Target, a DUF4303 domain-containing protein from a Saprospiraceae bacterium (possibly just one domain): MIPEATIENAITKLSESREEVETRFLENHRIFFDYLHNEILSALEDDLQAQLIFYITIIHESCFLANGSLPPFSLEDYAENEDNNWRTTEKNSNWEETVNFFFRDYPEEDLLAFVEDMLSEIDGSEKNTASTEVIFIVAKSYIDTVCSV

Starting design, a 75-residue minibinder: MRELTAEERRRERLRRRNPEETLEEYEERLEAARRVQRDYVSSLLGLGGEWIIRLRRLAYRGDDEAFEEFLRRFR

Predicted complex (target, then binder):
């Protein structure tokens, strides 16, 4: 499990060496960045688009700091993980039950909790709630793909 | 037993994972992370509608033909 201290180091590096951290993600997982742009970002307002990119970049950097490298990105594995996570939302009565299910015995609890805690600042309007759920699912599906291998 | 709320999960996790840290200390670390997020988001939005292109320029650094092909496809 990637610890909170490593996540904080990733955040500090993005703050202090932004282009280095951004380039590491964008060169290594270019296919995923293209996927986000083509399939996800258009459904989000601009500030939420940028917030999603922030979370994905931090997840990538956290895995890099912990492991020294990341696996080659598999869009097929990501798509399967995303589909499974959306099916989980359909199997639960509400979002709170879904999130509790996701955290049960989750191998990267600290990364997933980081995403949840950062998202809690977004207001609970109907539009923002739907976008928050999308961001959470995409971020979790990325963690499933790149940190569990 | 009922499902936990986000706050209840946070408190349980903090007690289990970081027993020497108070909730207030955790919230301070979280707020520091939120300041970094806000600065990053503001920086991207300050580029206007071109921030995607600038990030993709980084992704295609050193491969001008690939970048030009991307621009033709995603104009």
């Amino acid at each position: 499990m990637i610890p909170e201290a490593t996540i904080e180091n990733a955040i500090t590096k993005l703050s202090e060496s932004r282009e280095e951290v951004e380039t590491r993600f964008l060169e290594n997982h270019r296919i995923f960045f293209d996927y986000l742009h083509n399939e996800i970002l258009s459904a989000l307002e601009d500030d939420l688009q940028a917030q999603l990119i922030f979370y994905i970049t931090i997840i990538h950097e956290s895995c890099f700091l912990a492991n020294g490298s990341l696996p080659p990105f598999s869009l097929e594995d990501y798509a399967e993980n995303e589909d499974n996570n959306w099916r989980t939302t359909e199997k639960n009565s509400n979002w709170e039950e879904t999130v509790n299910f996701f955290f049960r015995d989750y191998p990267e609890e600290d990364l997933l909790a980081f995403v949840e805690d950062m998202l809690s600042e977004i207001d609970g309007s109907e539009k923002n709630t739907a976008s928050t759920e999308v961001i959470f699912i995409v971020a979790k599906s990325y963690i499933d793909t790149v940190c569990s291998v | 037993m009922r499902e936990l709320t986000a706050e209840e999960r946070r408190r349980e996790r903090l007690r289990r994972r970081n027993p020497e840290e108070t909730l207030e200390e955790y919230e301070e670390r979280l707020e520091a992370a939120r300041r970094v997020q806000r600065d990053y988001v503001s920086s991207l939005l300050g580029l206007g509608g071109e921030w995607i292109i600038r990030l993709r320029r980084l992704a295609y650094r050193g491969d001008d033909e690939a970048f030009e092909e991307f621009l033709r496809r995603f104009r």

The site is mostly helical and rich in acidic residues. Binder helix 1 lays arginines against target Glu109, Asp110, Glu116 and Asp117. Helix 2 covers a more hydrophobic patch around target Ile11, Phe54 and Met118, while helices 3 and 4 meet target Leu26, Phe33 and His37. Every structure here, and every gain, loss or tie, is computed rather than measured. Each candidate is built on, and compared with, the best design so far, called the reference.

We begin with R56Q/F74H. Binder Arg56 contacts target Phe33 and His37 and forms a salt bridge with Asp34, while binder Phe74 rests on target His37 and Asn38. With both mutations, we see steady predicted binding, so the reference stays. Gln56 keeps Phe33 and hydrogen-bonds to Asp34, and His74 hydrogen-bonds to Asn38. The salt bridge appears replaceable.

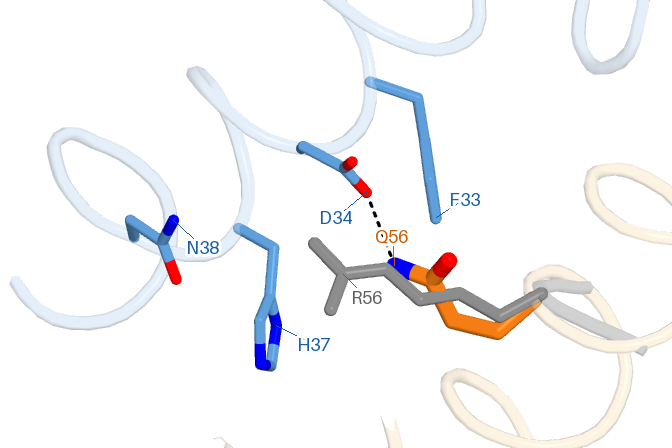
R56Q beside target Phe33, Asp34, His37 and Asn38, with the old side chain gray, the new one orange and target residues blue. Here and below, any dashes link polar atoms that lie close in one sampled model; the text follows the consensus of the predictions, so the two can differ.

L30F/R34F alters helix 2. Binder Leu30 lies against target Asp117 and Met118, and binder Arg34 bonds to the target's Asp117 backbone, Ser120 and Glu121. Compared with the reference, this candidate shows a loss of predicted affinity. Both phenylalanines touch Met118 and Glu121, but Arg34's polar bonds are gone. Aromatic rings probably suit this acidic edge poorly, though either mutation could be responsible.

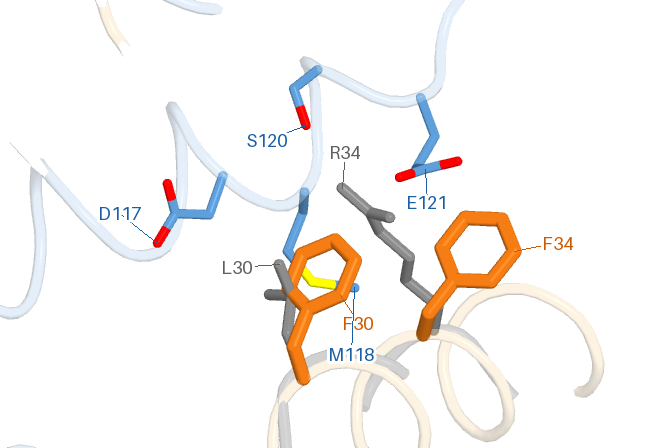
L30F/R34F with target Asp117, Met118, Ser120 and Glu121.

In Y60E/R61S, binder Tyr60 starts out against target Arg30, hydrogen-bonded to Asp34, and binder Arg61 pairs with target Glu19 and Glu27. Applied to the reference, the mutations are predicted to be binding-neutral. Glu60 forms a salt bridge with Arg30, while Ser61 has no lasting contact. The new charge pair may offset those lost.

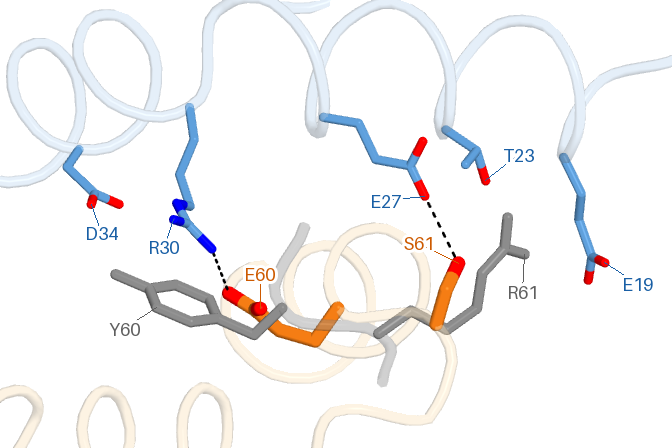
Y60E/R61S with target Glu19, Glu27, Arg30 and Asp34.

Next is E3V/L44A. Binder Glu3, in the N-terminal loop, touches target Glu97, and binder Leu44 touches target Ala50. Predicted affinity improves, and this candidate becomes the reference. Val3 nestles against Glu96, Glu97 and Asn100, while Ala44 hardly reaches Ala50. Removing a negative charge beside glutamates is a plausible reason, although neither mutation is tested alone.

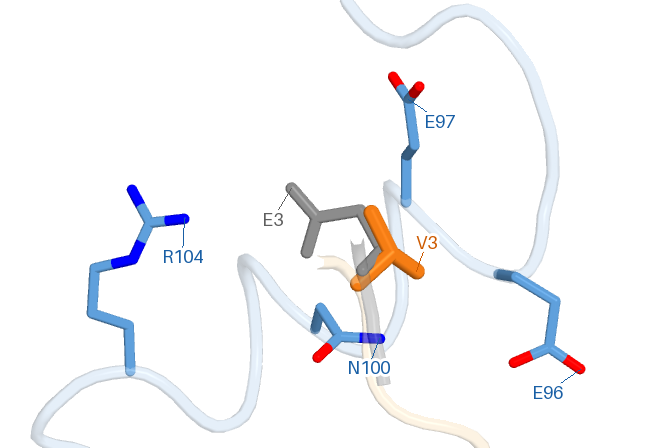
E3V with target Glu96, Glu97, Asn100 and Arg104.

R9K/I52S replaces binder Arg9, which lies on target Phe103 and pairs with Glu116, and binder Ile52, which touches target Phe33 and His37. What this produces is much weaker predicted binding. Lys9 pairs with Glu96 and Glu97 instead, binder Val3 loses those neighbours, and Ser52 makes no stable contact. Positive charge alone may not replace arginine's long, flat-ended side chain, but losing Ile52 could also contribute.

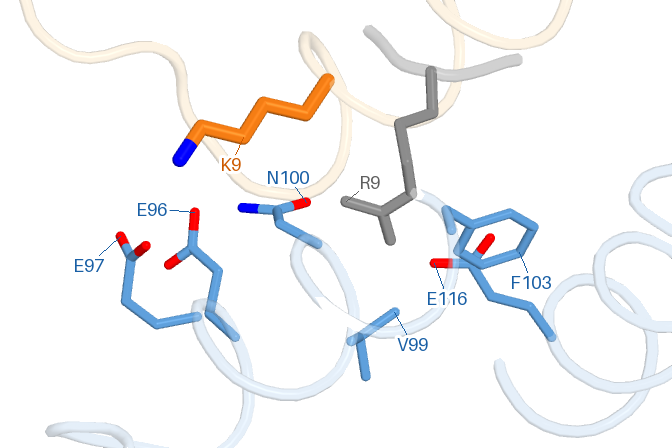
R9K with target Glu96, Glu97, Asn100, Phe103 and Glu116.

In L4F/R56A, binder Leu4 hydrogen-bonds through its backbone to target Asn100, and binder Arg56 contacts target Phe33 and Asp34. If we introduce the pair, we see tighter predicted binding, and both mutations are carried forward. Phe4 keeps the backbone bond, and Ala56 keeps Phe33 but gives up the salt bridge. Elsewhere, binder Ala59 reaches Phe33 and binder Arg17 pairs with target Glu109. Helix 3 may settle better with a small residue at 56, but the contacts do not clearly explain the gain.

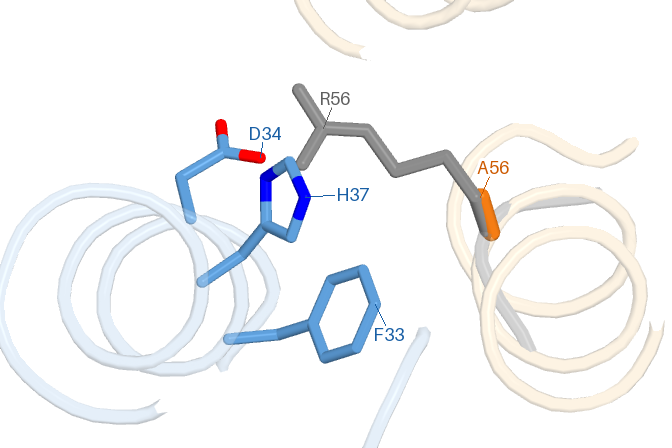
R56A with target Phe33, Asp34 and His37.

Q37V/S43E returns to helix 2. Binder Gln37 sits among target Phe54, Tyr55 and Met118, hydrogen-bonding to Tyr55 and the Met118 backbone, while binder Ser43 bonds to target Arg18. Against the reference, predicted affinity is unchanged. Val37 retains Phe54 and Met118 without the hydrogen bonds, and Glu43 forms a salt bridge with Arg18. Either both mutations are tolerated or they cancel.

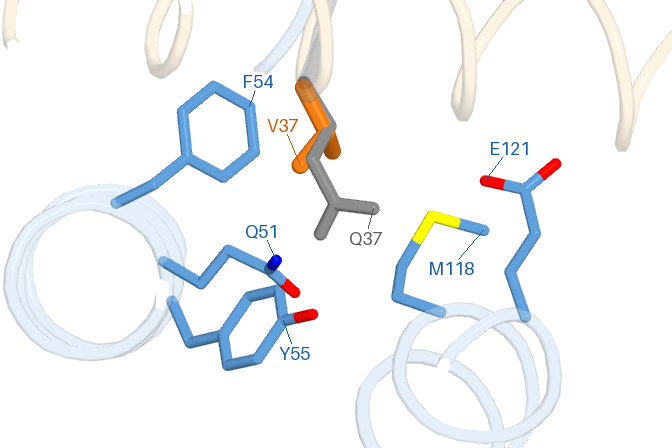
Q37V with target Gln51, Phe54, Tyr55 and Met118.

R9Q/Y60M changes binder Arg9, on target Phe103 and Glu116, and binder Tyr60, on target Arg30 and Asp34. The pair is predicted to disfavor binding. Gln9 only hydrogen-bonds to Asn100, binder Val3 loses its contacts, and Met60 keeps just Arg30. Since Tyr60 was replaced earlier without evident cost, Arg9 is the likelier loss.

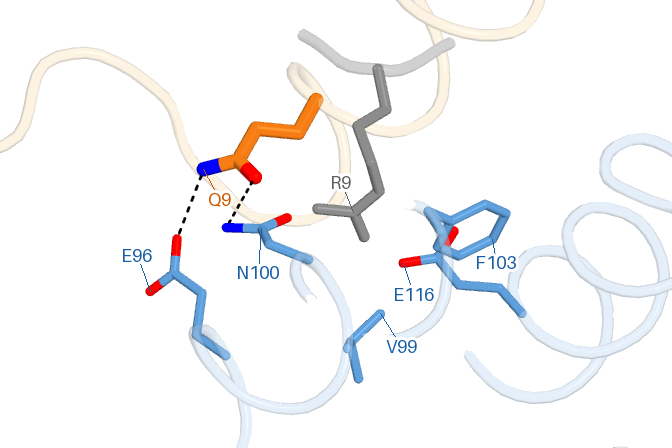
R9Q with target Asn100, Phe103 and Glu116.

A33Q/Q37V combines binder Ala33, which touches target Met118, with Gln37 and its hydrogen bonds to target Tyr55 and Met118. Predicted affinity is maintained. Gln33 extends to target Ile11, and Val37 fits against Phe54, Tyr55 and Met118. Valine has now tied with different partners, suggesting that packing can substitute for those hydrogen bonds.

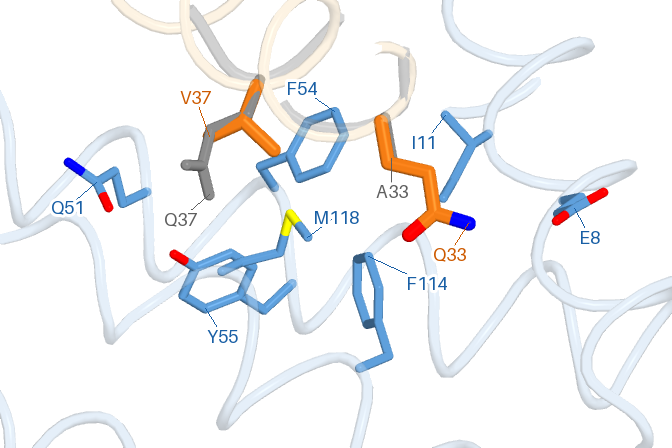
A33Q/Q37V with target Ile11, Phe54, Tyr55 and Met118.

N18Q/S43E swaps hydrogen-bonding residues: binder Asn18 bonds to target Glu4, and binder Ser43 to target Arg18. The result is unaltered predicted binding. Gln18 only grazes Glu4, and Glu43 again pairs with Arg18. That salt bridge brings no evident gain, perhaps because water competes for both charges.

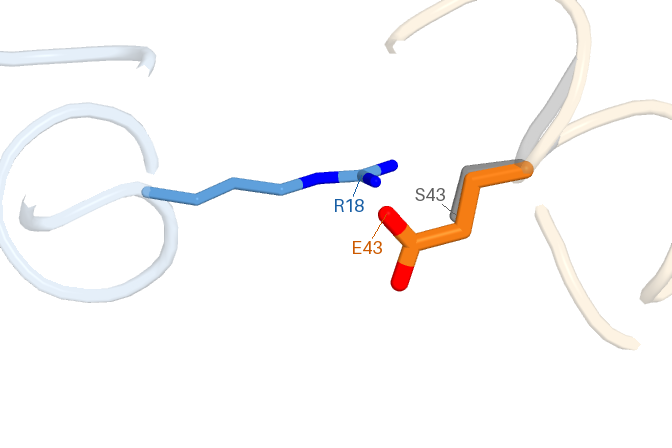
S43E with target Arg18.

F4L/F74R restores leucine where the backbone of binder Phe4 bonds to target Asn100, and replaces binder Phe74 on target His37. With these mutations, predicted binding holds steady. Leu4 keeps the backbone bond, which needs no particular ring, and Arg74 both touches and hydrogen-bonds to His37. This hints that Phe4 was not the main source of the earlier gain.

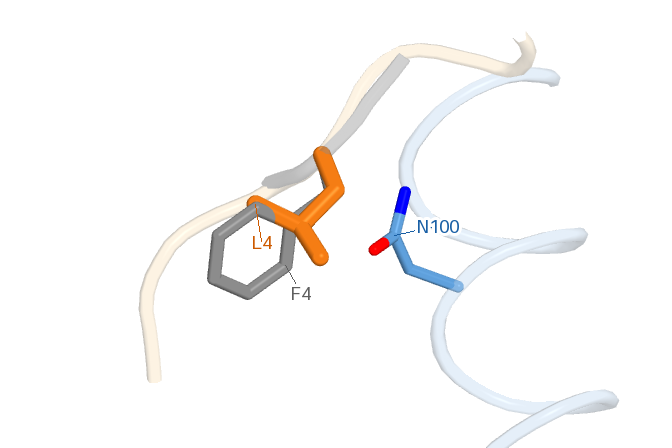
F4L with target Asn100.

Y40F/V41R concerns the middle of the interface. Binder Tyr40 lies against target Leu14, Arg18 and Phe54 and hydrogen-bonds to Glu22, while binder Val41 touches target Asp47, Ala50 and Gln51. Compared with the reference, the candidate loses predicted affinity. Phe40 keeps much of the packing but has no hydroxyl for Glu22, and Arg41 forms no salt bridge with Asp47. The missing hydroxyl or the bulkier, unpaired arginine could be the cause.

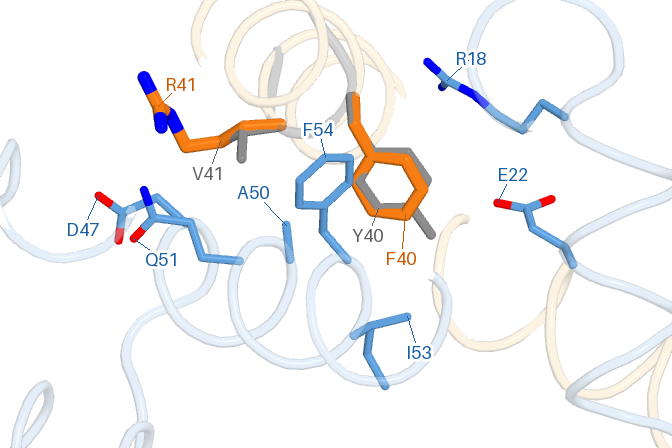
Y40F/V41R with target Arg18, Glu22, Asp47, Ala50, Gln51 and Phe54.

In A59L/Y60F, binder Ala59 sits among target Leu26, Arg30 and Phe33, beside binder Tyr60 and its bond to target Asp34. Applied to the reference, the pair is predicted to disfavor binding strongly. Leu59 has the same neighbours and Phe60 loses the hydrogen bond, while binder Ala56 leaves Phe33 and binder Asp63 loses its salt bridge to Arg30. Leucine may be too large here, wedging helix 3 away.

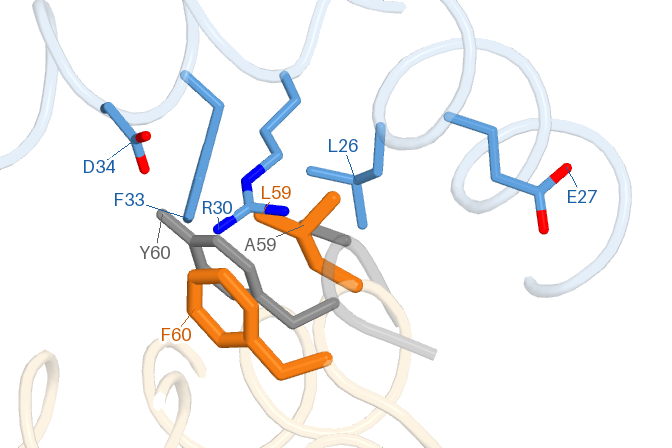
A59L/Y60F with target Leu26, Arg30, Phe33 and Asp34.

Now take R9K/Y40F, where binder Arg9 holds target Phe103 and Glu116 and binder Tyr40 bonds to target Glu22. Predicted affinity worsens. Lys9 merely brushes Asn100, binder Val3 loses its contacts, and Phe40 again lacks the Glu22 bond. Both mutations have appeared in weaker candidates, so their shares cannot be separated.

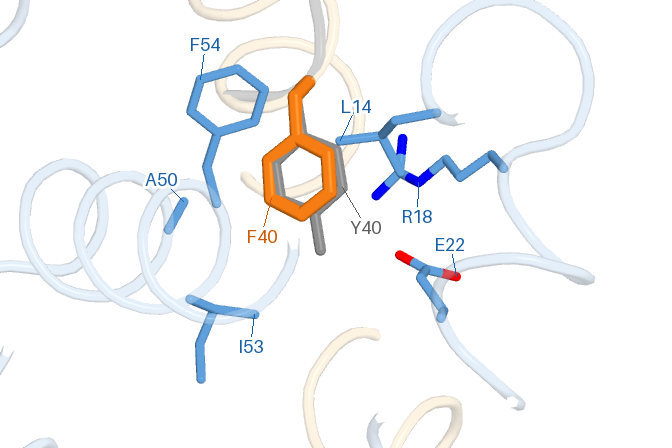
Y40F with target Leu14, Arg18, Glu22, Ala50, Ile53 and Phe54.

F4L/A6L changes binder Phe4, backbone-bonded to target Asn100, and binder Ala6, which touches target Glu116. What it produces is unaltered predicted binding. Both leucines keep those contacts, so the extra bulk at 6 apparently finds nothing new to cover.

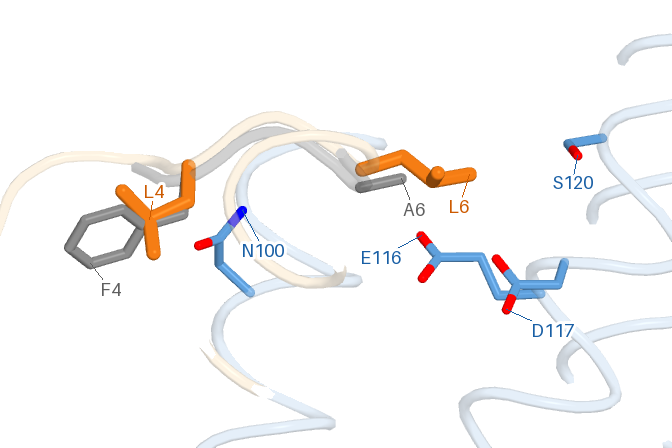
F4L/A6L with target Asn100, Glu116, Asp117 and Ser120.

F4L/Q37F again varies binder Phe4 at target Asn100, now with binder Gln37 among target Phe54, Tyr55 and Met118. If we introduce these, we see looser predicted binding. Leu4 keeps its bond, but Phe37 trades Tyr55 for Gln51 and makes no hydrogen bonds, and binder Ala33 loses Met118. Because F4L was tolerated in other pairs, the rigid ring at 37 is probably the poor fit.

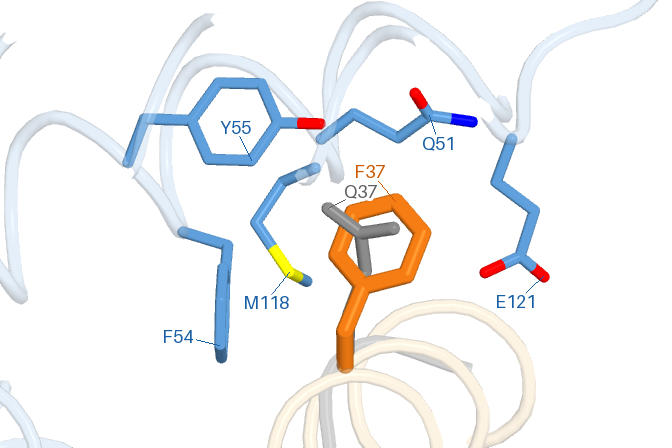
Q37F with target Gln51, Phe54, Tyr55 and Met118.

Q37M/Y60F replaces binder Gln37, bonded to target Tyr55 and Met118, and binder Tyr60, bonded to target Asp34. Against the reference, there is no change in predicted affinity. Met37 touches the same residues as Phe37 did, so its flexibility may be the difference. Phe60 keeps only Arg30 at no apparent cost, which points to A59L as the cause of the large drop earlier.

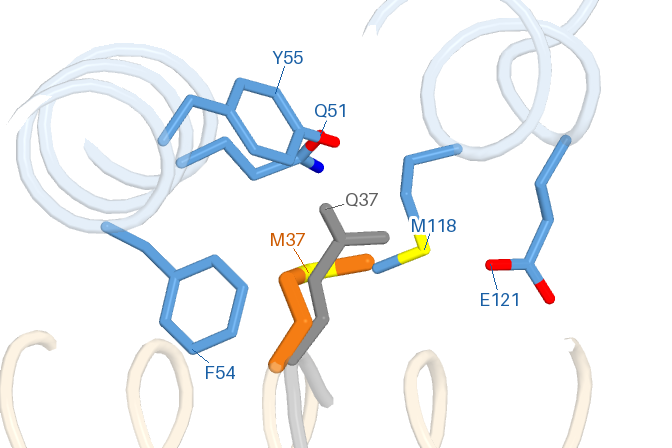
Q37M with target Gln51, Phe54, Tyr55 and Met118.

In I52L/F74T, binder Ile52 only skims target Phe33, His37, Leu41 and Gln49, and binder Phe74 rests on target His37. The pair is predicted to be binding-neutral. Leu52 settles against Leu41, and Thr74 hydrogen-bonds to His37. Position 74 seems to accept polar contact as readily as aromatic packing.

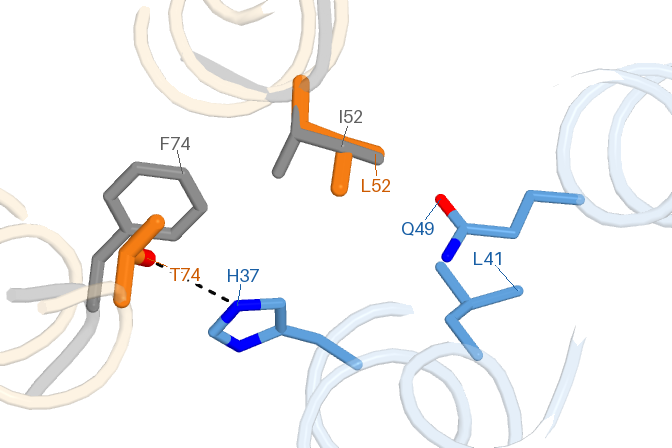
I52L/F74T with target His37, Leu41 and Gln49.

Next comes F4S/R9V, replacing binder Phe4, backbone-bonded to target Asn100, and binder Arg9, on target Phe103 and Glu116. Predicted affinity worsens. Ser4 has no persistent contact, Val9 scarcely reaches Asn100, and binder Val3 comes away. Every Arg9 replacement disturbs Val3, suggesting that arginine helps position the N-terminal loop, though Ser4 may contribute here.

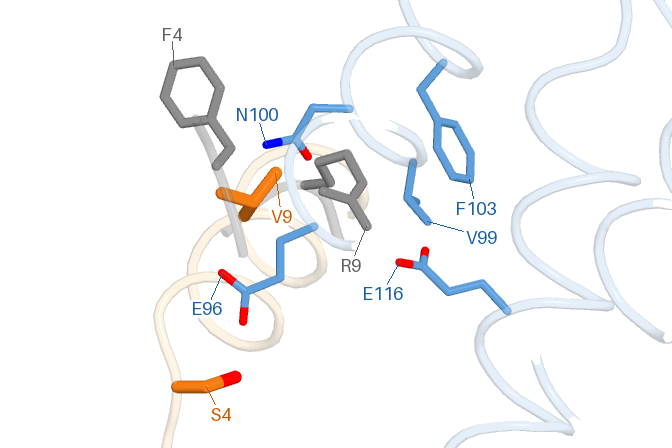
F4S/R9V with target Glu96, Asn100, Phe103 and Glu116.

The best design overall carries E3V/L4F/L44A/R56A and is predicted to bind far better than the start: MRVFTAEERRRERLRRRNPEETLEEYEERLEAARRVQRDYVSSALGLGGEWIIRLARLAYRGDDEAFEEFLRRFR

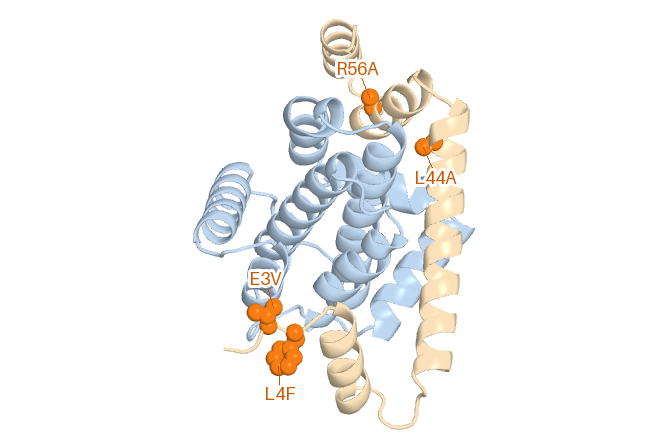
The final complex, with the target pale blue, the binder pale orange and side chains that differ from the start as orange spheres.

Because mutations come in pairs, preferences at single positions remain inferences. The predictions most consistently favor arginine at binder position 9, spanning target Phe103 and Glu116, within a positively charged helix 1 facing the target's acids. Nearby, they favor valine over glutamate at 3, beside target Glu96 and Glu97, and leucine or phenylalanine at 4.

On helix 2, they favor keeping Leu30 and Arg34 at the edge formed by target Asp117 and Glu121, and Tyr40, with its hydroxyl on target Glu22, next to Val41. Position 37 accepts glutamine, valine or methionine against target Phe54 and Met118, and alanine suffices at 44. On helix 3, they favor alanine at 56 and 59 against target Phe33, with a hydrophobic residue at 52. Binder positions 43, 60 and 74 look permissive.

The predictions argue against replacing Arg9, even with lysine, enlarging Ala59, putting phenylalanine at 37 or at 30 and 34 together, and removing the Tyr40 hydroxyl.